Minibinder design against a TACK group DNA-binding protein

The target is a DNA-binding protein from the TACK group, or possibly one domain of it.

Target sequence: MELPREWLERARVFLKDASRHLREGVYWLSCFDSHQAVEFYLKAFSIALTGMYPFSHDLVELLGFLEDAGVKVPKKLYVYADALTPHYTLSRYPGRKHLKYSKELAKRCLKYAKKIIEWVEKEASKKS

Starting binder: NRHREEAQAFATSAYLLFLDVQEEAAENANRAERRELRRLGKEFYAGLDRILAENPGDAERAKRRIVAYLERYLEEQRRLLKRIEARIARRLQ

Folding the sequences together gives this model.
Amino acid sequence: MELPREWLERARVFLKDASRHLREGVYWLSCFDSHQAVEFYLKAFSIALTGMYPFSHDLVELLGFLEDAGVKVPKKLYVYADALTPHYTLSRYPGRKHLKYSKELAKRCLKYAKKIIEWVEKEASKKS
Amino acid sequence: NRHREEAQAFATSAYLLFLDVQEEAAENANRAERRELRRLGKEFYAGLDRILAENPGDAERAKRRIVAYLERYLEEQRRLLKRIEARIARRLQ
């Protein structure tokens, strides 16, 4: 199955930037980029499979949409998606009341994003 | 301030430990157990934010509350993991 190229291009830029910002120590942005890379990959897969996607930044909801469309979604991906979802909003607003964006947290965000993305790529190649 | 930053970093460390156990429990979770894991995740994150908000000038009190909160949620996760393992064991009989 071919994923929509324009969506993939943007998703890959986000993934590259997540890695770069981790190396540069911009940890909140690395977490945001990690979230956005996954969002665009899951929406690309949703479009390729059904012609549409949910208007949502909740990555768990996006995985659920794929599952409802008949895709077998590995159970661990829901944990990864849930852990990434807050960083769409919270990473962009400096705050005194939330977790510290650290190297370790950004590495975890990137790890989770890569696991979801690798799964999407494997599934898309199967459904060609 | 340094006390706030110290407590925020400590909360991040607690959250990363919590996530390690979430991953383990998710390995064999069914749909209902997956919803339970998401509930624990949302509650734990929100609770860390609340503890930090309620203790802005007292990093040591915040850390003590975070440890107690983490211990509570690690126990919740381990109970869920044991239920999952028991369910799997019954299917193999």

All structures and binding outcomes described here are computational predictions, and none is a measurement.

Y15K in the binder likely gives a far poorer binder than the starting design, which serves as the reference. Y15, in the first helix, rests against target L99 and L105, whereas the lysine mutant has no reliable binding pose. A flexible, charged side chain is probably a poor replacement for an aromatic ring on these leucines.

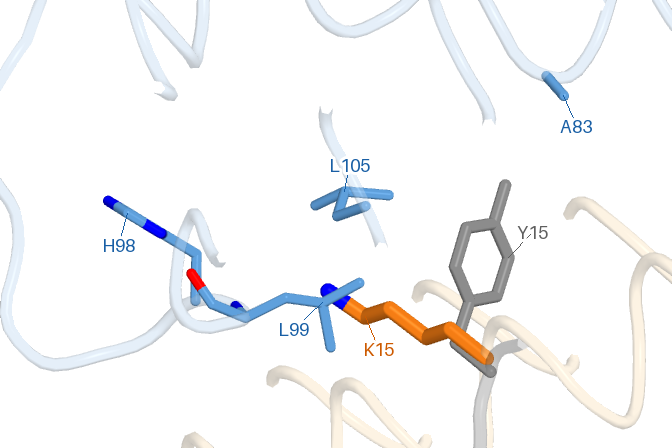
Y15K overlaid on the reference pose near target L99 and L105, with the old side chain gray, the new one orange and target residues blue. Each close-up shows one of several predicted models, with close polar atoms joined by dashes; the text follows the consensus of the predictions, so the two can differ.

Next, R4K is examined, and predicted binding is diminished by it. R4, near the start of the first helix, lies against target R96. Lysine keeps the charge but makes no lasting contact, and binder A53 also loses touch with target K97. Arginine's longer reach and flat guanidinium group may help hold this target loop.

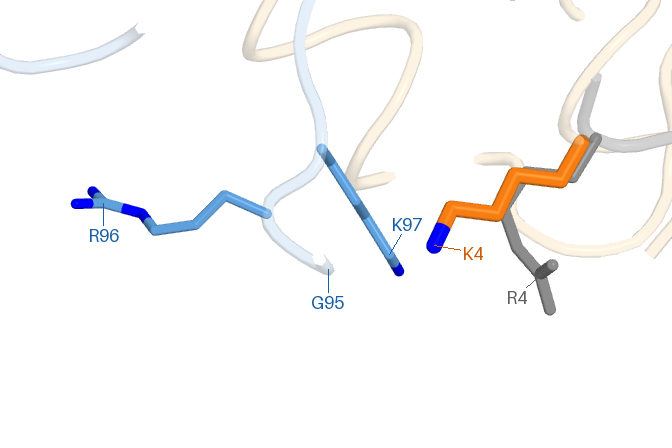
R4K beside target G95, R96 and K97.

For the L19E and E27K mutant, predicted affinity declines sharply. In the reference, binder L19 sits against target A83 and binder E27 forms a salt bridge with target K76. The mutant has no dependable pose. It puts a charge at a nonpolar contact and a lysine opposite a lysine, so either substitution could be responsible.

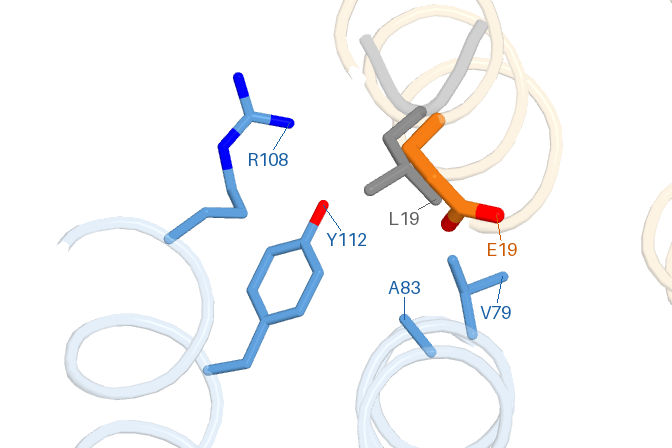
L19E overlaid on the reference pose near target V79, A83, R108 and Y112.

Y15V with L48M is predicted to weaken binding greatly. Binder Y15 and L48, one on each helix, both touch target L99, and the mutant cannot be placed with confidence. Valine is nonpolar but may be too short to cover the leucines that tyrosine reaches, although the methionine could also contribute.

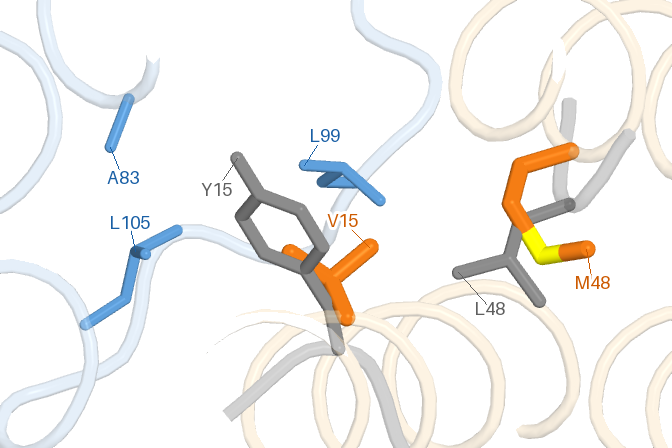
Y15V and L48M near target A83, L99 and L105.

R34Y probably brings a gain in affinity. R34, in the second helix, forms a salt bridge with target E67 and touches target Y78. Tyrosine gives up the bridge and lies against target K75, Y78 and V79, a surface that plausibly suits a broad ring.

Neighbouring contacts shift too. Binder L37 meets target V79, L19 moves from target A83 to R108, and E23 leaves target Y80 and gains a salt bridge to K111, while binder R38 loses its bridge to target D58. The R34Y mutant becomes the reference.

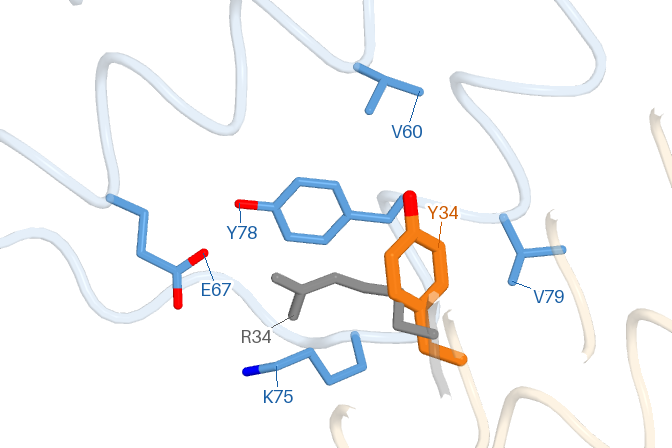
R34Y among target E67, K75, Y78 and V79.

The predicted effect of Q8V with Y34R on binding is strongly negative. Binder Q8 hydrogen-bonds to the target backbone at G95, R96 and H98, which a valine side chain cannot do, and Y34R removes the ring from target K75, Y78 and V79. No trustworthy pose emerges, and this mutant alone cannot show which loss matters more.

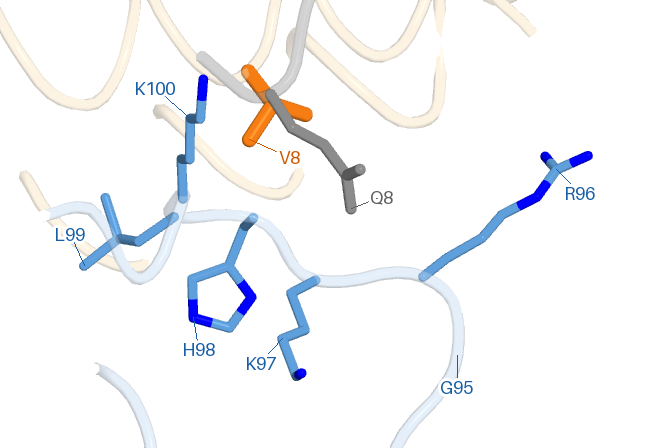
Q8V beside the target loop from G95 to K100.

A11L in the binder is likely on par with the reference. A11, in the first helix, only grazes target L99, and leucine only grazes target H98. Nearby contacts are traded: binder L48 gains target H98, for example, while Y15 loses target L105. The extra bulk seems to find nothing to fill, and A11 stays.

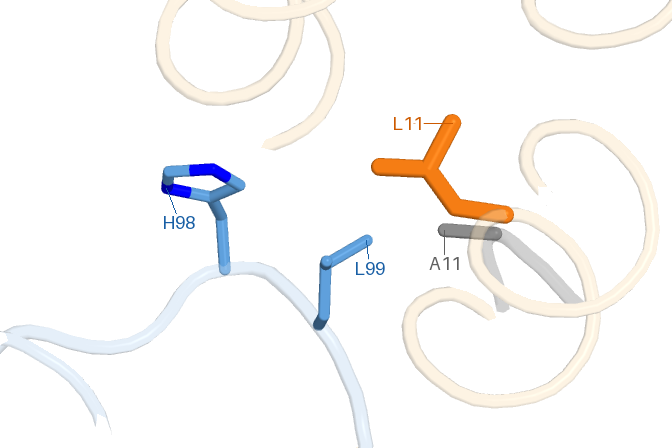
A11L near target H98 and L99.

When L16D and L19Q are examined together, predicted binding is greatly diminished. Binder L16 lies against target E104, L105 and R108, and L19 also rests on R108. The mutant has no credible pose. These leucines probably cover nonpolar parts of the target helix, and aspartate would also bring a negative charge close to target E104. The two effects cannot be separated.

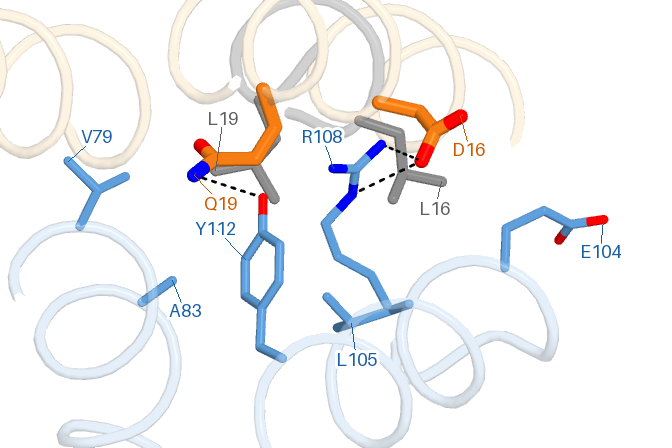
L16D and L19Q facing target E104, L105, R108 and Y112.

For the R4I and E23W mutant, predicted affinity falls steeply. Binder E23 forms salt bridges with target R108 and K111 and a hydrogen bond with target Y112, while binder R4 touches target R96. No convincing pose remains. Tryptophan is bulky and cannot pair with the positive charges, but the loss of R4 may also count.

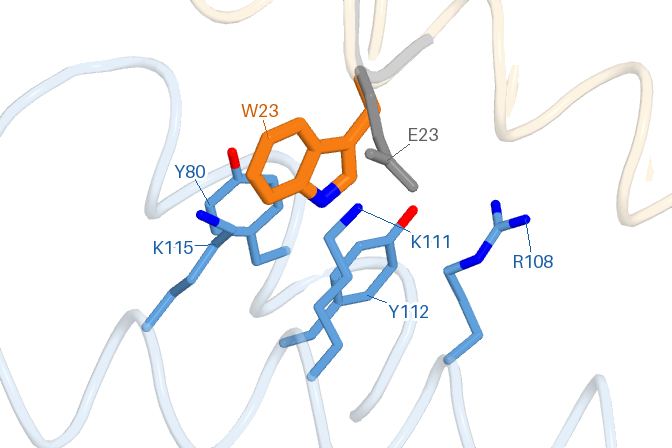
E23W overlaid on the reference pose near target R108, K111 and Y112.

Q8V alone is predicted to leave binding about unchanged. Valine replaces the glutamine's hydrogen bonds with packing against target H98, L99 and K100. Binder R4 and Y45 gain hydrogen bonds to that loop, while T12 and Y15 lose target L105. The earlier failure of Q8V with Y34R therefore probably owes much to losing the tyrosine, perhaps compounded by the valine. The reference keeps Q8.

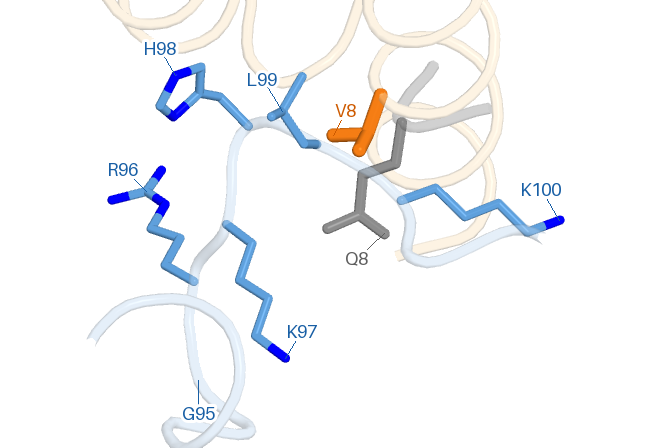
Q8V against target H98, L99 and K100.

Q8E with E23Y probably means a large loss in affinity. No reliable pose is found. Glutamate at binder position 8 cannot donate the glutamine's hydrogen bonds to the target loop, and tyrosine at 23 removes the charge that pairs with target R108 and K111. Position 8 tolerates valine, which casts suspicion on E23Y, but a charge at 8 may carry its own cost.

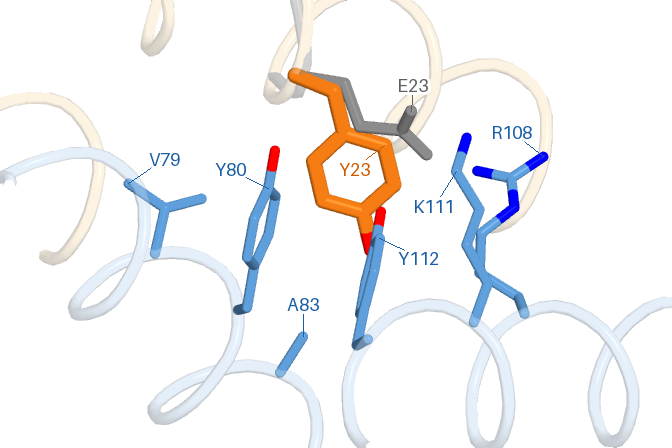
E23Y overlaid on the reference pose near target Y80, R108, K111 and Y112.

The predicted effect of L17A with R38H on binding is positive. Binder position 17 makes no lasting target contact as either residue. R38, in the second helix, touches target V60 and forms a salt bridge with target D82, whereas histidine both hydrogen-bonds to D82 and sits against it. The compact ring may fit there better, though an indirect effect of L17A cannot be excluded. Both substitutions enter the reference.

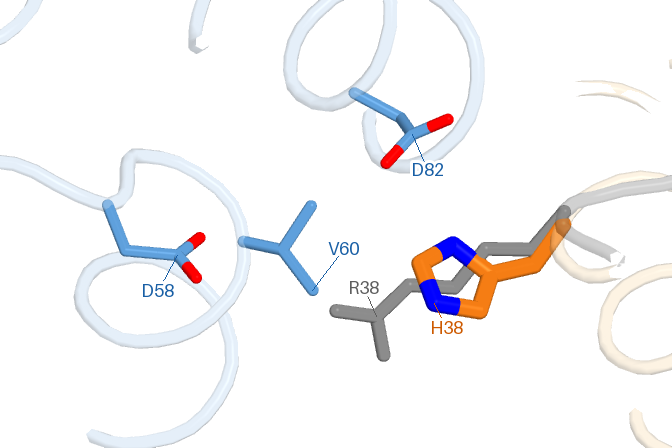
R38H near target D58, V60 and D82.

E5R with E23D likely gives a far poorer binder than the reference. Binder E5 only brushes target K100, while E23 engages target R108, K111 and Y112. The mutant cannot be placed reliably. Aspartate keeps the charge but may be too short to reach those partners, and arginine at position 5 could be repelled by target K100.

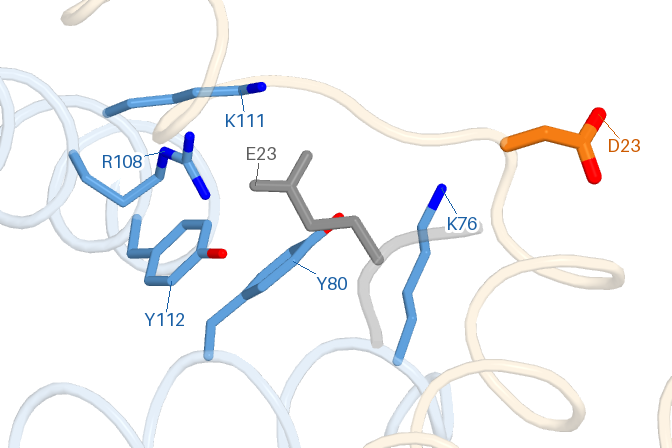
E23D overlaid on the reference pose near target R108, K111 and Y112.

Y15D is examined next, and predicted binding is severely diminished by it. The ring against target L99 and L105 gives way to a small acid, and no dependable pose remains. Lysine, aspartate and valine (the last alongside L48M) all fare badly here, suggesting that the site needs a large, mostly nonpolar side chain.

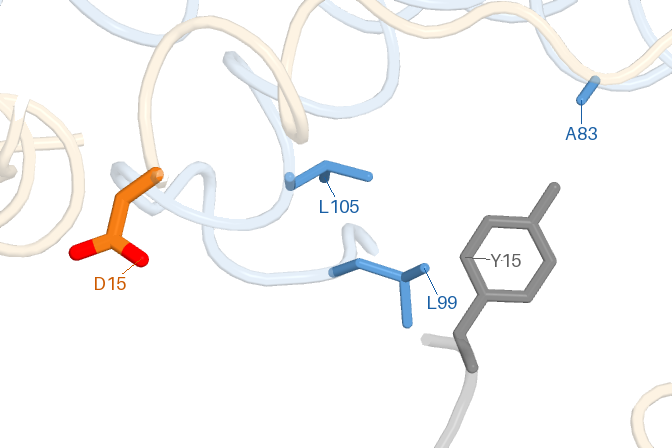
Y15D overlaid on the reference pose near target A83, L99 and L105.

For the L48A mutant, predicted affinity declines. Binder L48, in the second helix, rests on target L99, and alanine makes no lasting contact. Shortening the side chain probably leaves part of this target leucine uncovered.

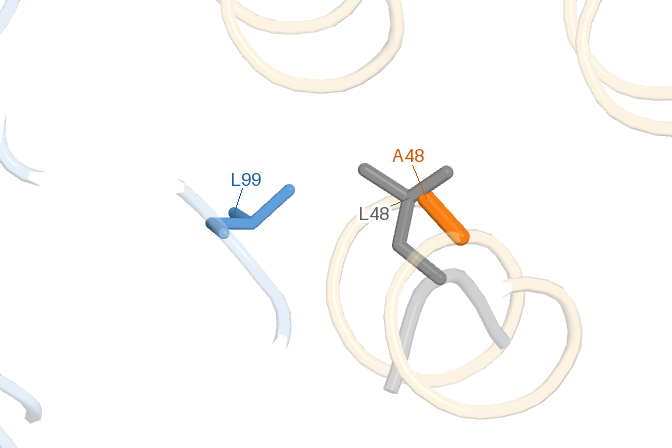
L48A beside target L99.

G41Y is predicted to strengthen binding. G41, in the second helix, has no side chain and no lasting target contact. Tyrosine lies against target D82 and A83 and hydrogen-bonds to the D82 backbone. It appears to fill an empty space, and replacing glycine may also steady the helix.

Binder L19 regains target A83 and D49 meets target H98, while binder R4 loses target R96 and L37 loses target V79. This mutant becomes the reference.

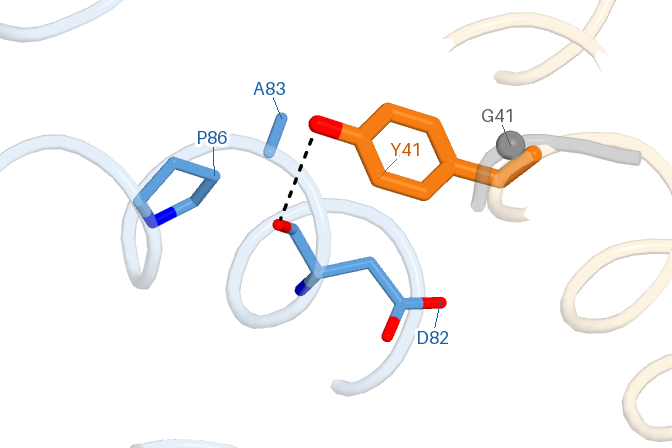
G41Y near target D82, A83 and P86.

A29L with H38L probably brings a loss in affinity. In the loop between the binder's helices, leucine at 29 settles against target K75, which alanine hardly touches. Leucine at 38 contacts target Y78, V79 and D82 but gives up the histidine's hydrogen bond to D82. Binder Y34 loses its own hydrogen bond to D82 and its contact with V79, and L19 loses target A83.

The added packing and a new salt bridge from binder K42 to target D82 apparently do not make up for these losses. Neither substitution is tested alone, and neither is kept.

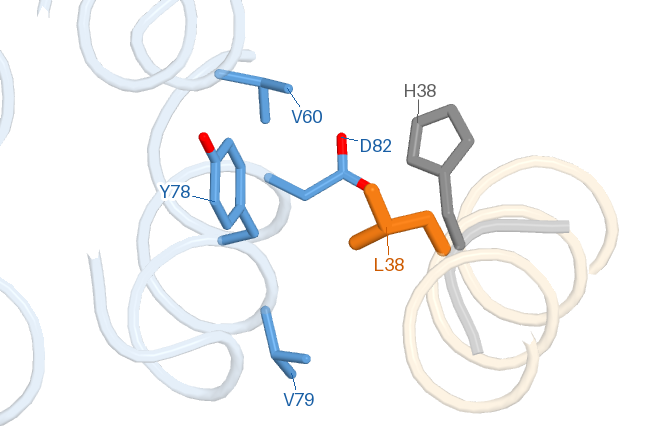
H38L near target V60, Y78, V79 and D82.

The best design overall carries L17A, R34Y, R38H and G41Y. It is predicted to bind far better than the starting design, with a confidently modelled interface.

Final binder: NRHREEAQAFATSAYLAFLDVQEEAAENANRAEYRELHRLYKEFYAGLDRILAENPGDAERAKRRIVAYLERYLEEQRRLLKRIEARIARRLQ

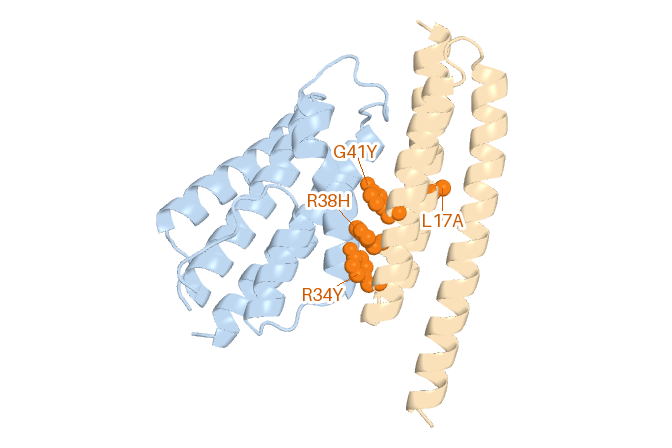
The final complex, with the target pale blue, the binder pale orange and the side chains that differ from the start as orange spheres.

The predictions favor large, mostly nonpolar side chains along the binder's first helix: Y15 against target L99 and L105, L16 against target E104, L105 and R108, and L19 against target A83 and R108. Acids complement the nearby positive charges, with binder D20 pairing with target R108, E23 with R108 and K111, and E27 with K76. Every mutant that replaces E23, even with aspartate, is predicted to bind much worse, although each carries another substitution.

On the second helix, the predictions favor rings facing the target stretch from K75 to A83. Tyrosines at binder positions 34 and 41 each help when introduced alone, and histidine at 38, supported only as part of a pair, joins them in hydrogen-bonding to target D82. Near the target loop from R96 to K100, arginine is preferred to lysine at binder position 4 and leucine to alanine at 48, while position 8 tolerates valine and position 11 leucine.

The predictions argue against charged or small residues at binder position 15. Less certainly, since the evidence comes from paired substitutions, they also disfavor polar residues at 16 and 19, a positive charge at 27, and trading the hydrogen bonds to target D82 for packing alone.